Student: The target is the type IV secretion system protein VirB1 from Gammaproteobacteria, possibly just one domain of it: MLLQAAILSLAQQCAPDVAPHTMASLVVSESSGNPFAIGVVGMDLIDQPKTKEEAVAMAKTLMAQGARISGGLGQVYMGNWEKLGLTVDTVFEPCPNLTASSKVLGNCYERASAQMGEGQAALTAAFSCYYSNNFTRGFEKEGENKPSYLMMIASNSEKLKGVPEIQFKPSDIKEVDPAKKETAAPAEPAKALEELKEVKKEKESEPDDSMSWDVLGDFH

The starting design is a 64-residue minibinder: QRSEEEAETIALMDVALNKLKNDPGDRATRREIRRLIRLARRKGWFDLLRKFLRELRRIIRAAQ

In silico complex, binder last:
């Protein structure tokens, strides 16, 4: 998965017509920053690809089986690849995917703006259009405990805010002369320095045959 | 890093799981599932096999 800074840098480079924070919010919401992510209509994958080669092999196999897929950072739907200049190979490349994603969002924004004027209302409608090719579906909750697409975009946009830009000036700094320290002991920072135990993958023996292949009941 | 063959097998497993959900009695799907189990076992892909069997059990329980 790509770090936030890498996503913002790629957005600036590959999608200059869309604000980098807007593109990063889209990418986090669609793929969690995984350039190799595959979404399948009506299915959850048991595992996601971890390399481009894996993603291409999985995508080709899924498509040959008649599955409808979306690929890469922006989860670009396969039906749009040819129009956007994408292939099953380039859709899992960060920059071609972001360029294509920005064209889809830009087209959606132009259509929304034509109907309701430029601004944030048009942008929320544009995200709904990106998600569902209409201005309304993206506002519908996905289930009892599943937020709408627009709520996901908004929530991820807030989470992408990092350390704020420096706005303080030299005149805002109250310096302390170490030769004039007061008598009160200062509060120490929290000392929660912990080395995280790495998650180990266990090497497992072959699964129990009585559970593994007879779950269908074909041999008993 | 997973091989291309393992990646293809993951995709075939997912398709088979989806087909099984829609038609638990389909003999062609059951044969493909058995083939995929044997392949993963022969190749030593035990983490993949465990995940596949977990999803199979979930589907079978939901169909009962």
């Amino acid at each position: 998965m790509l770090l936030q800074a890498a996503i913002l840098s790629l957005a600036q480079q590959c999608a200059p017509d869309v604000a980098p924070h807007t593109m990063a919010s889209l990418v986090v919401s669609e793929s969690s920053g995984n350039p190799f992510a595959i979404g399948v209509v009506g299915m959850d994958l048991i595992d996601q690809p971890k390399t481009k080669e894996e993603a291409v092999a999985m995508a080709k196999t899924l498509m040959a089986q008649g599955a409808r897929i979306s690929g890469g950072l922006g989860q670009v739907y396969m039906g749009n690849w040819e129009k956007l200049g994408l292939t099953v190979d380039t859709v899992f490349e960060p920059c071609p995917n972001l360029t294509a994603s920005s064209k889809v969002l830009g087209n959606c924004y132009e259509r929304a703006s034509a109907q309701m004027g430029e601004g944030q209302a048009a942008l929320t409608a544009a995200f709904s259009c990106y998600y569902s090719n209409n201005f309304t579906r993206g506002f519908e909750k996905e289930g009892e405990n599943k937020p709408s697409y627009l709520m996901m975009i908004a929530s991820n946009s807030e989470k992408l805010k990092g350390v704020p830009e420096i706005q303080f000036k030299p005149s805002d700094i109250k310096e302390v002369d170490p030769a004039k320290k007061e008598t009160a002991a200062p509060a120490e920072p929290a000392k929660a320095l912990e080395e995280l135990k790495e998650v180990k993958k266990e090497k497992e023996s072959e699964p129990d045959d009585s559970m593994s292949w007879d779950v269908l009941g074909d041999f008993h | 890093q997973r091989s291309e063959e393992e990646a293809e097998t993951i995709a075939l497993m997912d398709v088979a799981l989806n087909k099984l959900k829609n038609d638990p009695g389909d003999r062609a799907t059951r044969r493909e599932i058995r083939r995929l189990i044997r392949l993963a076992r022969r190749k030593g892909w035990f983490d993949l096999l465990r995940k596949f069997l977990r999803e199979l059990r979930r589907i079978i329980r939901a169909a009962q």

Where do the two meet?

Tutor: The binder's first helix lies against a helical stretch of the target bearing Glu54, Met58, Thr61, Leu62 and Gln65, and against the target loop from Met43 to Asp47. Its second and third helices reach an acidic loop near the target's C-terminus, which also carries the hydrophobic Trp213, Val215 and Leu216. All the structures and binding effects we discuss are computed, not measured.

Student: Each mutant is built on the running best and compared with it, beginning with the starting design. What does Leu17Arg do?

Tutor: It is predicted to bind much worse. Leu17, on helix 1, only grazes target Ile46, and the mutant has no reliable pose from which to read new contacts. A long, charged side chain may fit poorly beside that hydrophobic residue, or leucine may help hold the binder's helices together.

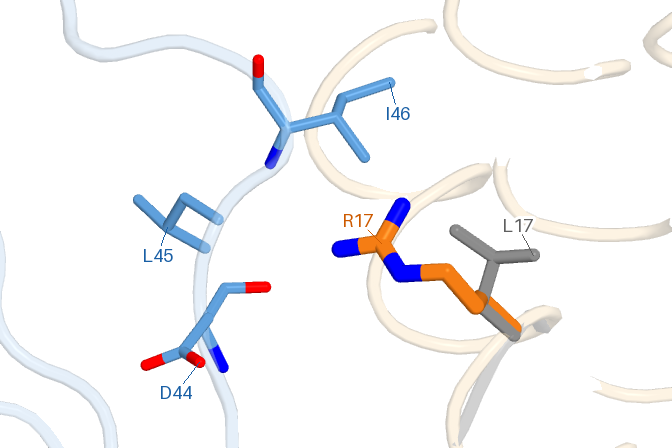
Leu17Arg near target Asp44, Leu45 and Ile46, with the old side chain gray, the new one orange and target residues blue. Throughout, dashed lines are the polar contacts of just the one model drawn; the text follows the consensus of the predictions, so the two can differ.

Student: And Ala11Asn?

Tutor: Predicted binding is far weaker. Ala11, also on helix 1, nestles against target Met58, Thr61 and Leu62. The mutant cannot be placed with confidence, but a larger, polar amide would plausibly crowd a mostly nonpolar spot that suits a methyl group.

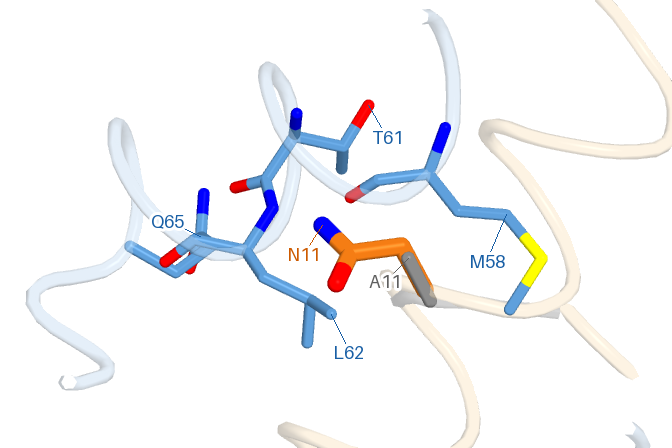
Ala11Asn with target Met58, Thr61, Leu62 and Gln65.

Student: What about Leu17Ser with Leu48Ile?

Tutor: The pair is predicted to be strongly deleterious, and its pose is uncertain. Leu48, on helix 3, rests on target Ile46, the residue Leu17 brushes. Serine removes nonpolar surface, while isoleucine moves a branch closer to the backbone. Both mutants that replace Leu17 fare badly, which fits a need for a hydrophobic side chain there, but either swap could be responsible here.

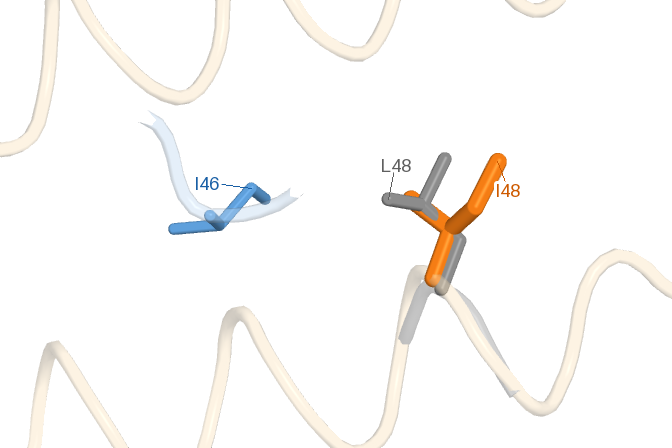
Leu48Ile beside target Ile46.

Student: How does Phe46Pro with Leu48Phe fare?

Tutor: It is expected to be a much weaker binder, with no dependable pose. The binder's Phe46, on helix 3, lies against target Glu206 and Pro207. Proline gives up that aromatic surface and constrains the backbone, while phenylalanine at 48 may be too bulky beside target Ile46. Their effects cannot be separated.

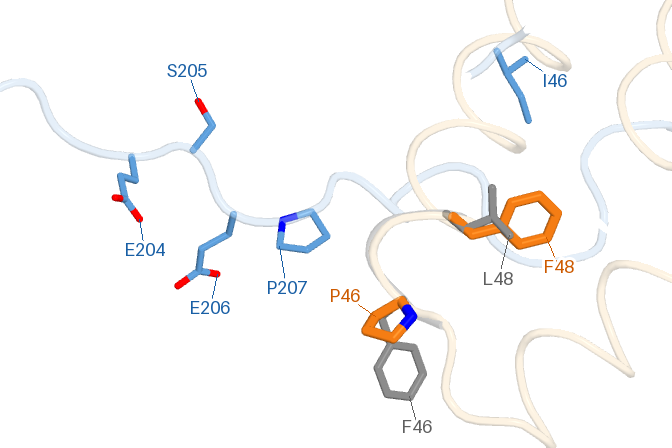
Phe46Pro and Leu48Phe with target Ile46, Glu206 and Pro207.

Student: What happens with Gln1Arg and Ala7Tyr?

Tutor: That mutant is predicted to bind worse. Gln1, at the binder's N-terminal tip, has only glancing contact with target Thr51 and Glu54, whereas Ala7 on helix 1 sits against that glutamate. The new arrangement is uncertain. A tyrosine ring may not fit where alanine does, though the arginine could also contribute.

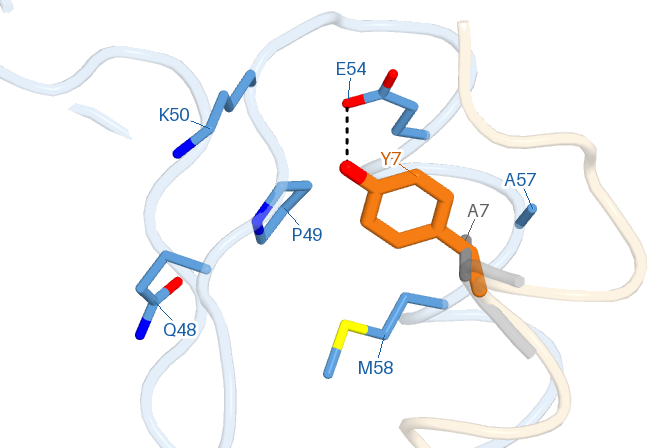
Ala7Tyr near target Glu54, Ala57 and Met58.

Student: And Lys19Pro together with Arg41Glu?

Tutor: Predicted binding is weaker, and no trustworthy pose emerges. Lys19 just reaches target Gln65 from helix 1, and Arg41 on helix 2 forms a salt bridge with target Asp209. Proline lacks the backbone NH that a helix uses for hydrogen bonding, and glutamate would turn an attraction into a repulsion. Either could explain the result.

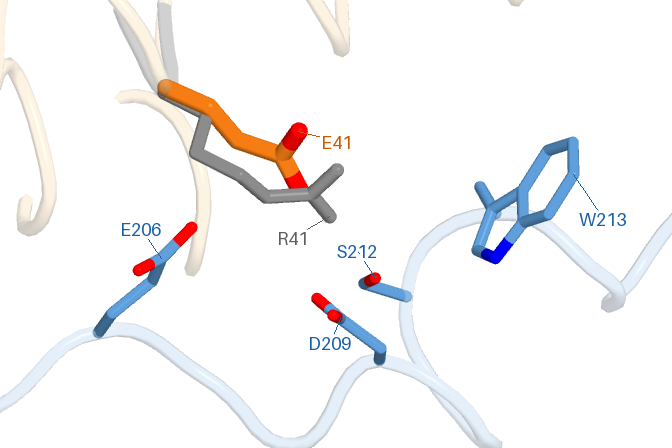
Arg41Glu near target Glu206, Asp209 and Trp213.

Student: What do Arg34Leu and Arg50His do?

Tutor: Together they are predicted to be highly deleterious. Arg34, on helix 2, pairs with target Asp218 and leans on target Phe219, while Arg50 on helix 3 skims target Glu204. The mutant's placement is unresolved, but leucine cannot make a salt bridge and histidine is mostly uncharged at neutral pH. Losing positive charge beside this acidic loop is a plausible cause.

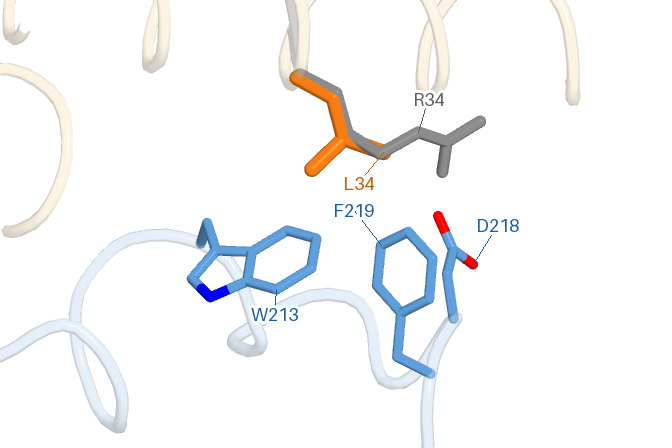
Arg34Leu with target Trp213, Asp218 and Phe219.

Student: How about Ile10Ser with Leu20Lys?

Tutor: This mutant is predicted to bind much better and becomes the running best. Both positions are on helix 1. Ile10 lies against target Asp47 and Met58, whereas serine only brushes the methionine. Leu20 touches target Leu216, whereas lysine has no lasting target contact. The binder also loses the salt bridges from Arg30 and Arg34 to target Asp218, and Ile33's contact with target Leu216.

Student: So the prediction improves while contacts disappear?

Tutor: Yes, the contacts don't explain it. Serine may relieve crowding beside target Asp47, or lysine may suit the acidic surroundings, but neither swap can take the credit alone.

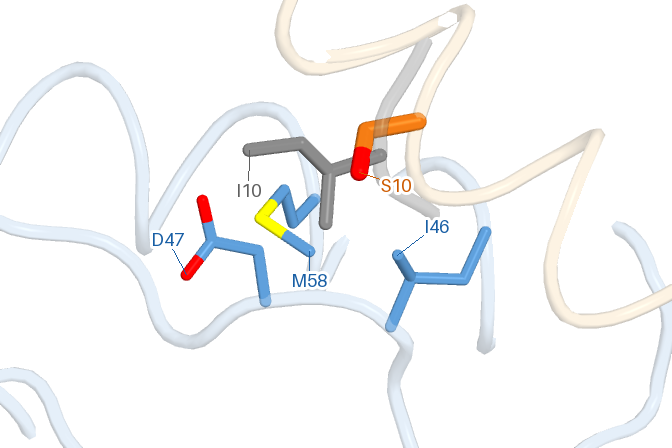
Ile10Ser with target Ile46, Asp47 and Met58.

Student: With those two carried forward, what does Ser10Val do?

Tutor: It is expected to be a far weaker binder. Valine makes fuller contact with target Met58 than serine does, the pose shifts, and binder Glu4 comes to rest on target Ala57. Added contact is therefore no guarantee of a better prediction. Valine is branched and nonpolar like the original isoleucine, so position 10 seems to favor something small or polar.

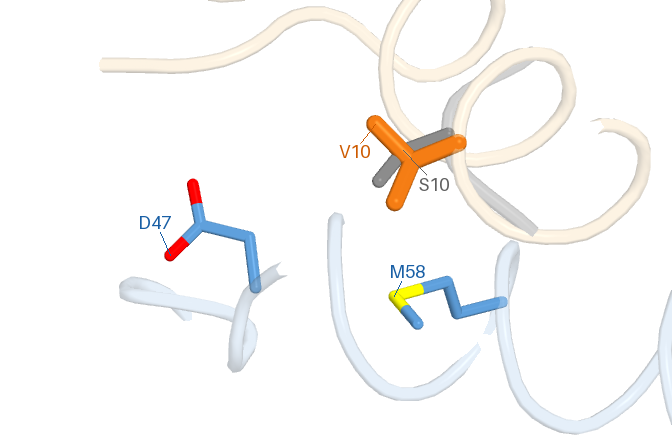
Ser10Val beside target Asp47 and Met58.

Student: And the binder's Arg54Lys?

Tutor: It is predicted to be deleterious. Neither side chain at this helix 3 position holds a steady contact with the target, although the pose moves and binder Glu4 again meets target Ala57. The charge is unchanged, and the contacts offer no clear explanation.

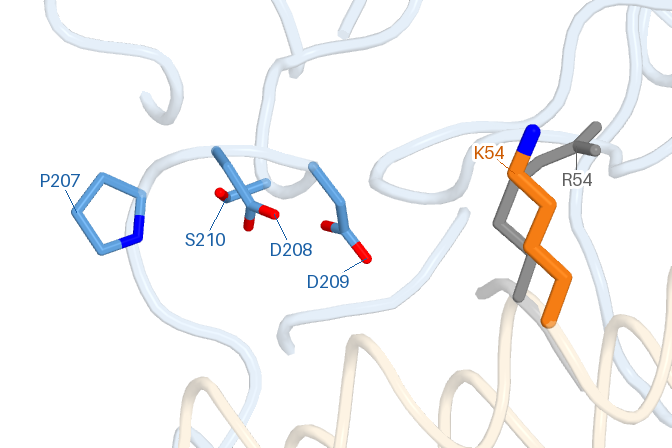
Arg54Lys with target Pro207, Asp208, Asp209 and Ser210.

Student: What about Asp14Ser?

Tutor: Predicted binding is much stronger, so this swap joins Ser10 and Lys20 in the running best. Asp14, on helix 1, lies against target Leu45 and Ile46 and hydrogen bonds to the Ile46 backbone. Serine keeps that bond and the Leu45 contact, but no longer packs against Ile46. The likely advantage is making the same hydrogen bond without pressing a negative charge against hydrophobic residues in a loop that already holds Asp44 and Asp47. Binder Glu4 also gains contact with target Ala57, but it does so in two unfavorable mutants as well.

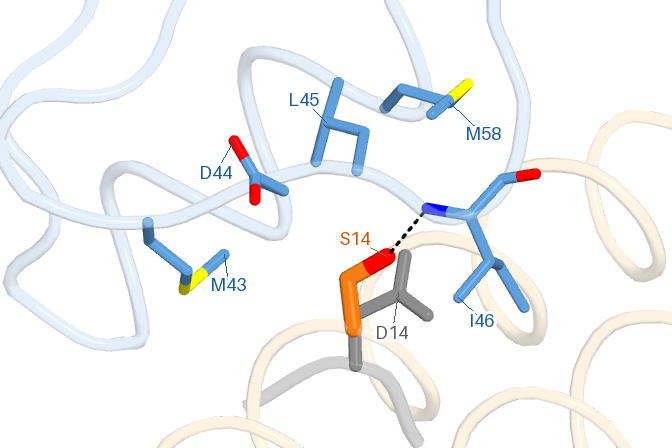
Asp14Ser with target Met43, Asp44, Leu45, Ile46 and Met58.

Student: How do Ala7Trp and Arg30Leu fare on that background?

Tutor: The combination is predicted to bind far worse, with no convincing pose. Ala7 now sits against target Glu54 and Met58, while Arg30 on helix 2 lightly touches target Leu216 and Asp218. Tryptophan may be too large, as tyrosine may be, and leucine removes a positive charge near an aspartate. Neither aromatic swap is tried alone, so crowding at position 7 remains an inference.

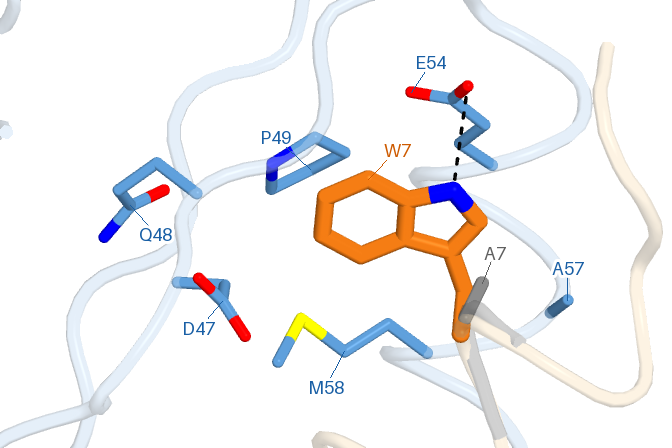
Ala7Trp near target Asp47, Glu54, Ala57 and Met58.

Student: What does Leu56Ile do?

Tutor: Predicted binding is much weaker. Leu56, on helix 3, fits against target Val215 and Leu216, and the mutant has no reliable placement. Isoleucine is the same size and similarly hydrophobic, so shape probably matters: its branch near the backbone may spoil the packing or suit the helix less well.

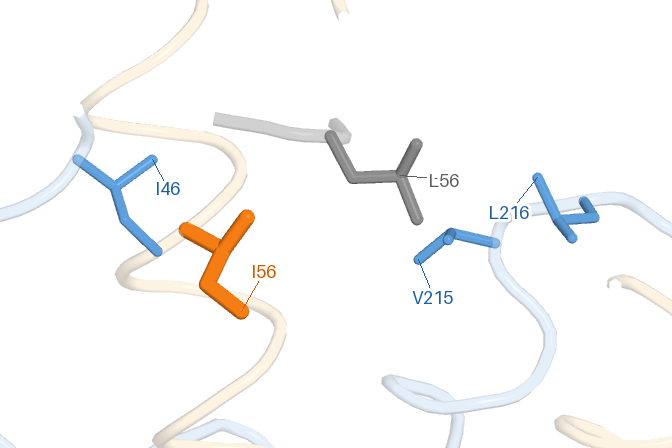
Leu56Ile with target Ile46, Val215 and Leu216.

Student: And Arg30Glu with Arg54Lys?

Tutor: That is expected to be a much weaker binder, and its pose is in doubt. Glutamate at 30 would put a negative charge near target Asp218, which Arg30 brushes. The binder's Arg54 now grazes target Glu204. Since lysine there is unfavorable by itself on the earlier background, charge reversal need not be the whole story.

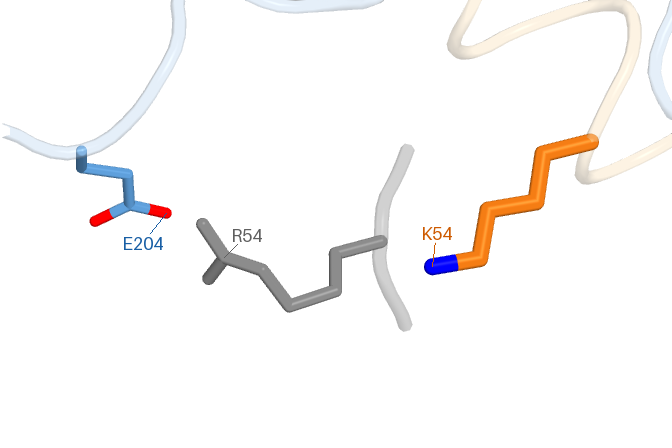
Arg54Lys near target Glu204.

Student: What happens with Phe52Ile?

Tutor: It is predicted to be strongly deleterious. Phe52, on helix 3, lies against target Ile46. With no secure pose for the mutant, I can only infer that a smaller, branched side chain fails to replace the ring's broad surface, whether against the target or within the binder.

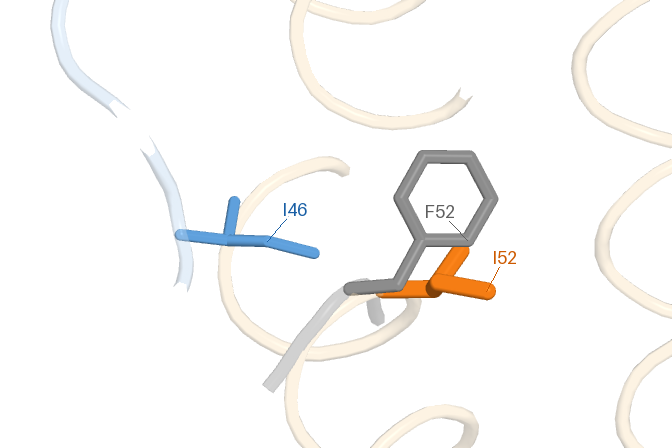
Phe52Ile beside target Ile46.

Student: Which design comes out best overall?

Tutor: The one with Ile10Ser, Asp14Ser and Leu20Lys. It is predicted to bind far better than the start, and its interface is modelled with confidence. Its sequence is: QRSEEEAETSALMSVALNKKKNDPGDRATRREIRRLIRLARRKGWFDLLRKFLRELRRIIRAAQ

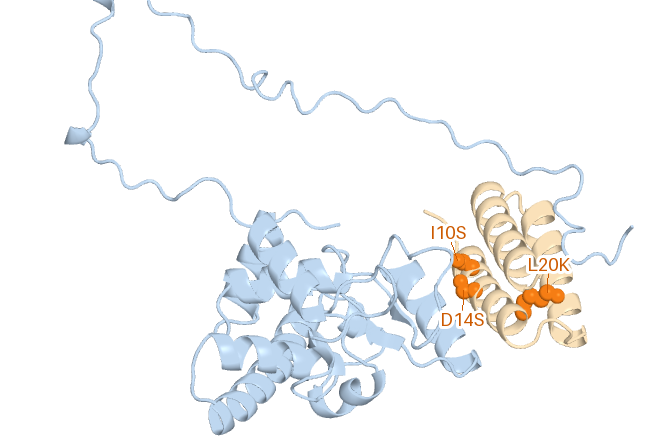
The final complex, with the target pale blue, the binder pale orange and the side chains that differ from the start as orange spheres.

Student: So what does this target want from a binder?

Tutor: The predictions favor a close fit along helix 1. Binder Ala11 lies on target Met58, Thr61 and Leu62, with Ala7, Leu12, Val15 and Asn18 extending the contact on either side. Small side chains appear to suit positions 7, 10 and 11, with serine preferred over valine at 10. At 14, a neutral serine that hydrogen bonds to the backbone of target Ile46 is favored over aspartate.

They also favor nonpolar side chains of the right shape. Binder Met13, Leu48 and Phe52 surround target Ile46, with Leu17 worth keeping nearby, while binder Ile33, Leu56 and Ile60 cover target Val215 and Leu216. Positive charges complement the acidic loops: in the final design, binder Arg34 pairs with target Asp218 and binder Lys51 with target Asp47.

Avoid arginine at 17, asparagine at 11 and seemingly mild swaps such as Phe52Ile, Leu56Ile and Arg54Lys. The predictions also argue against aromatic bulk at 7, prolines in the helices and removing arginines that face the acidic loop, though that evidence comes from paired swaps and is less certain.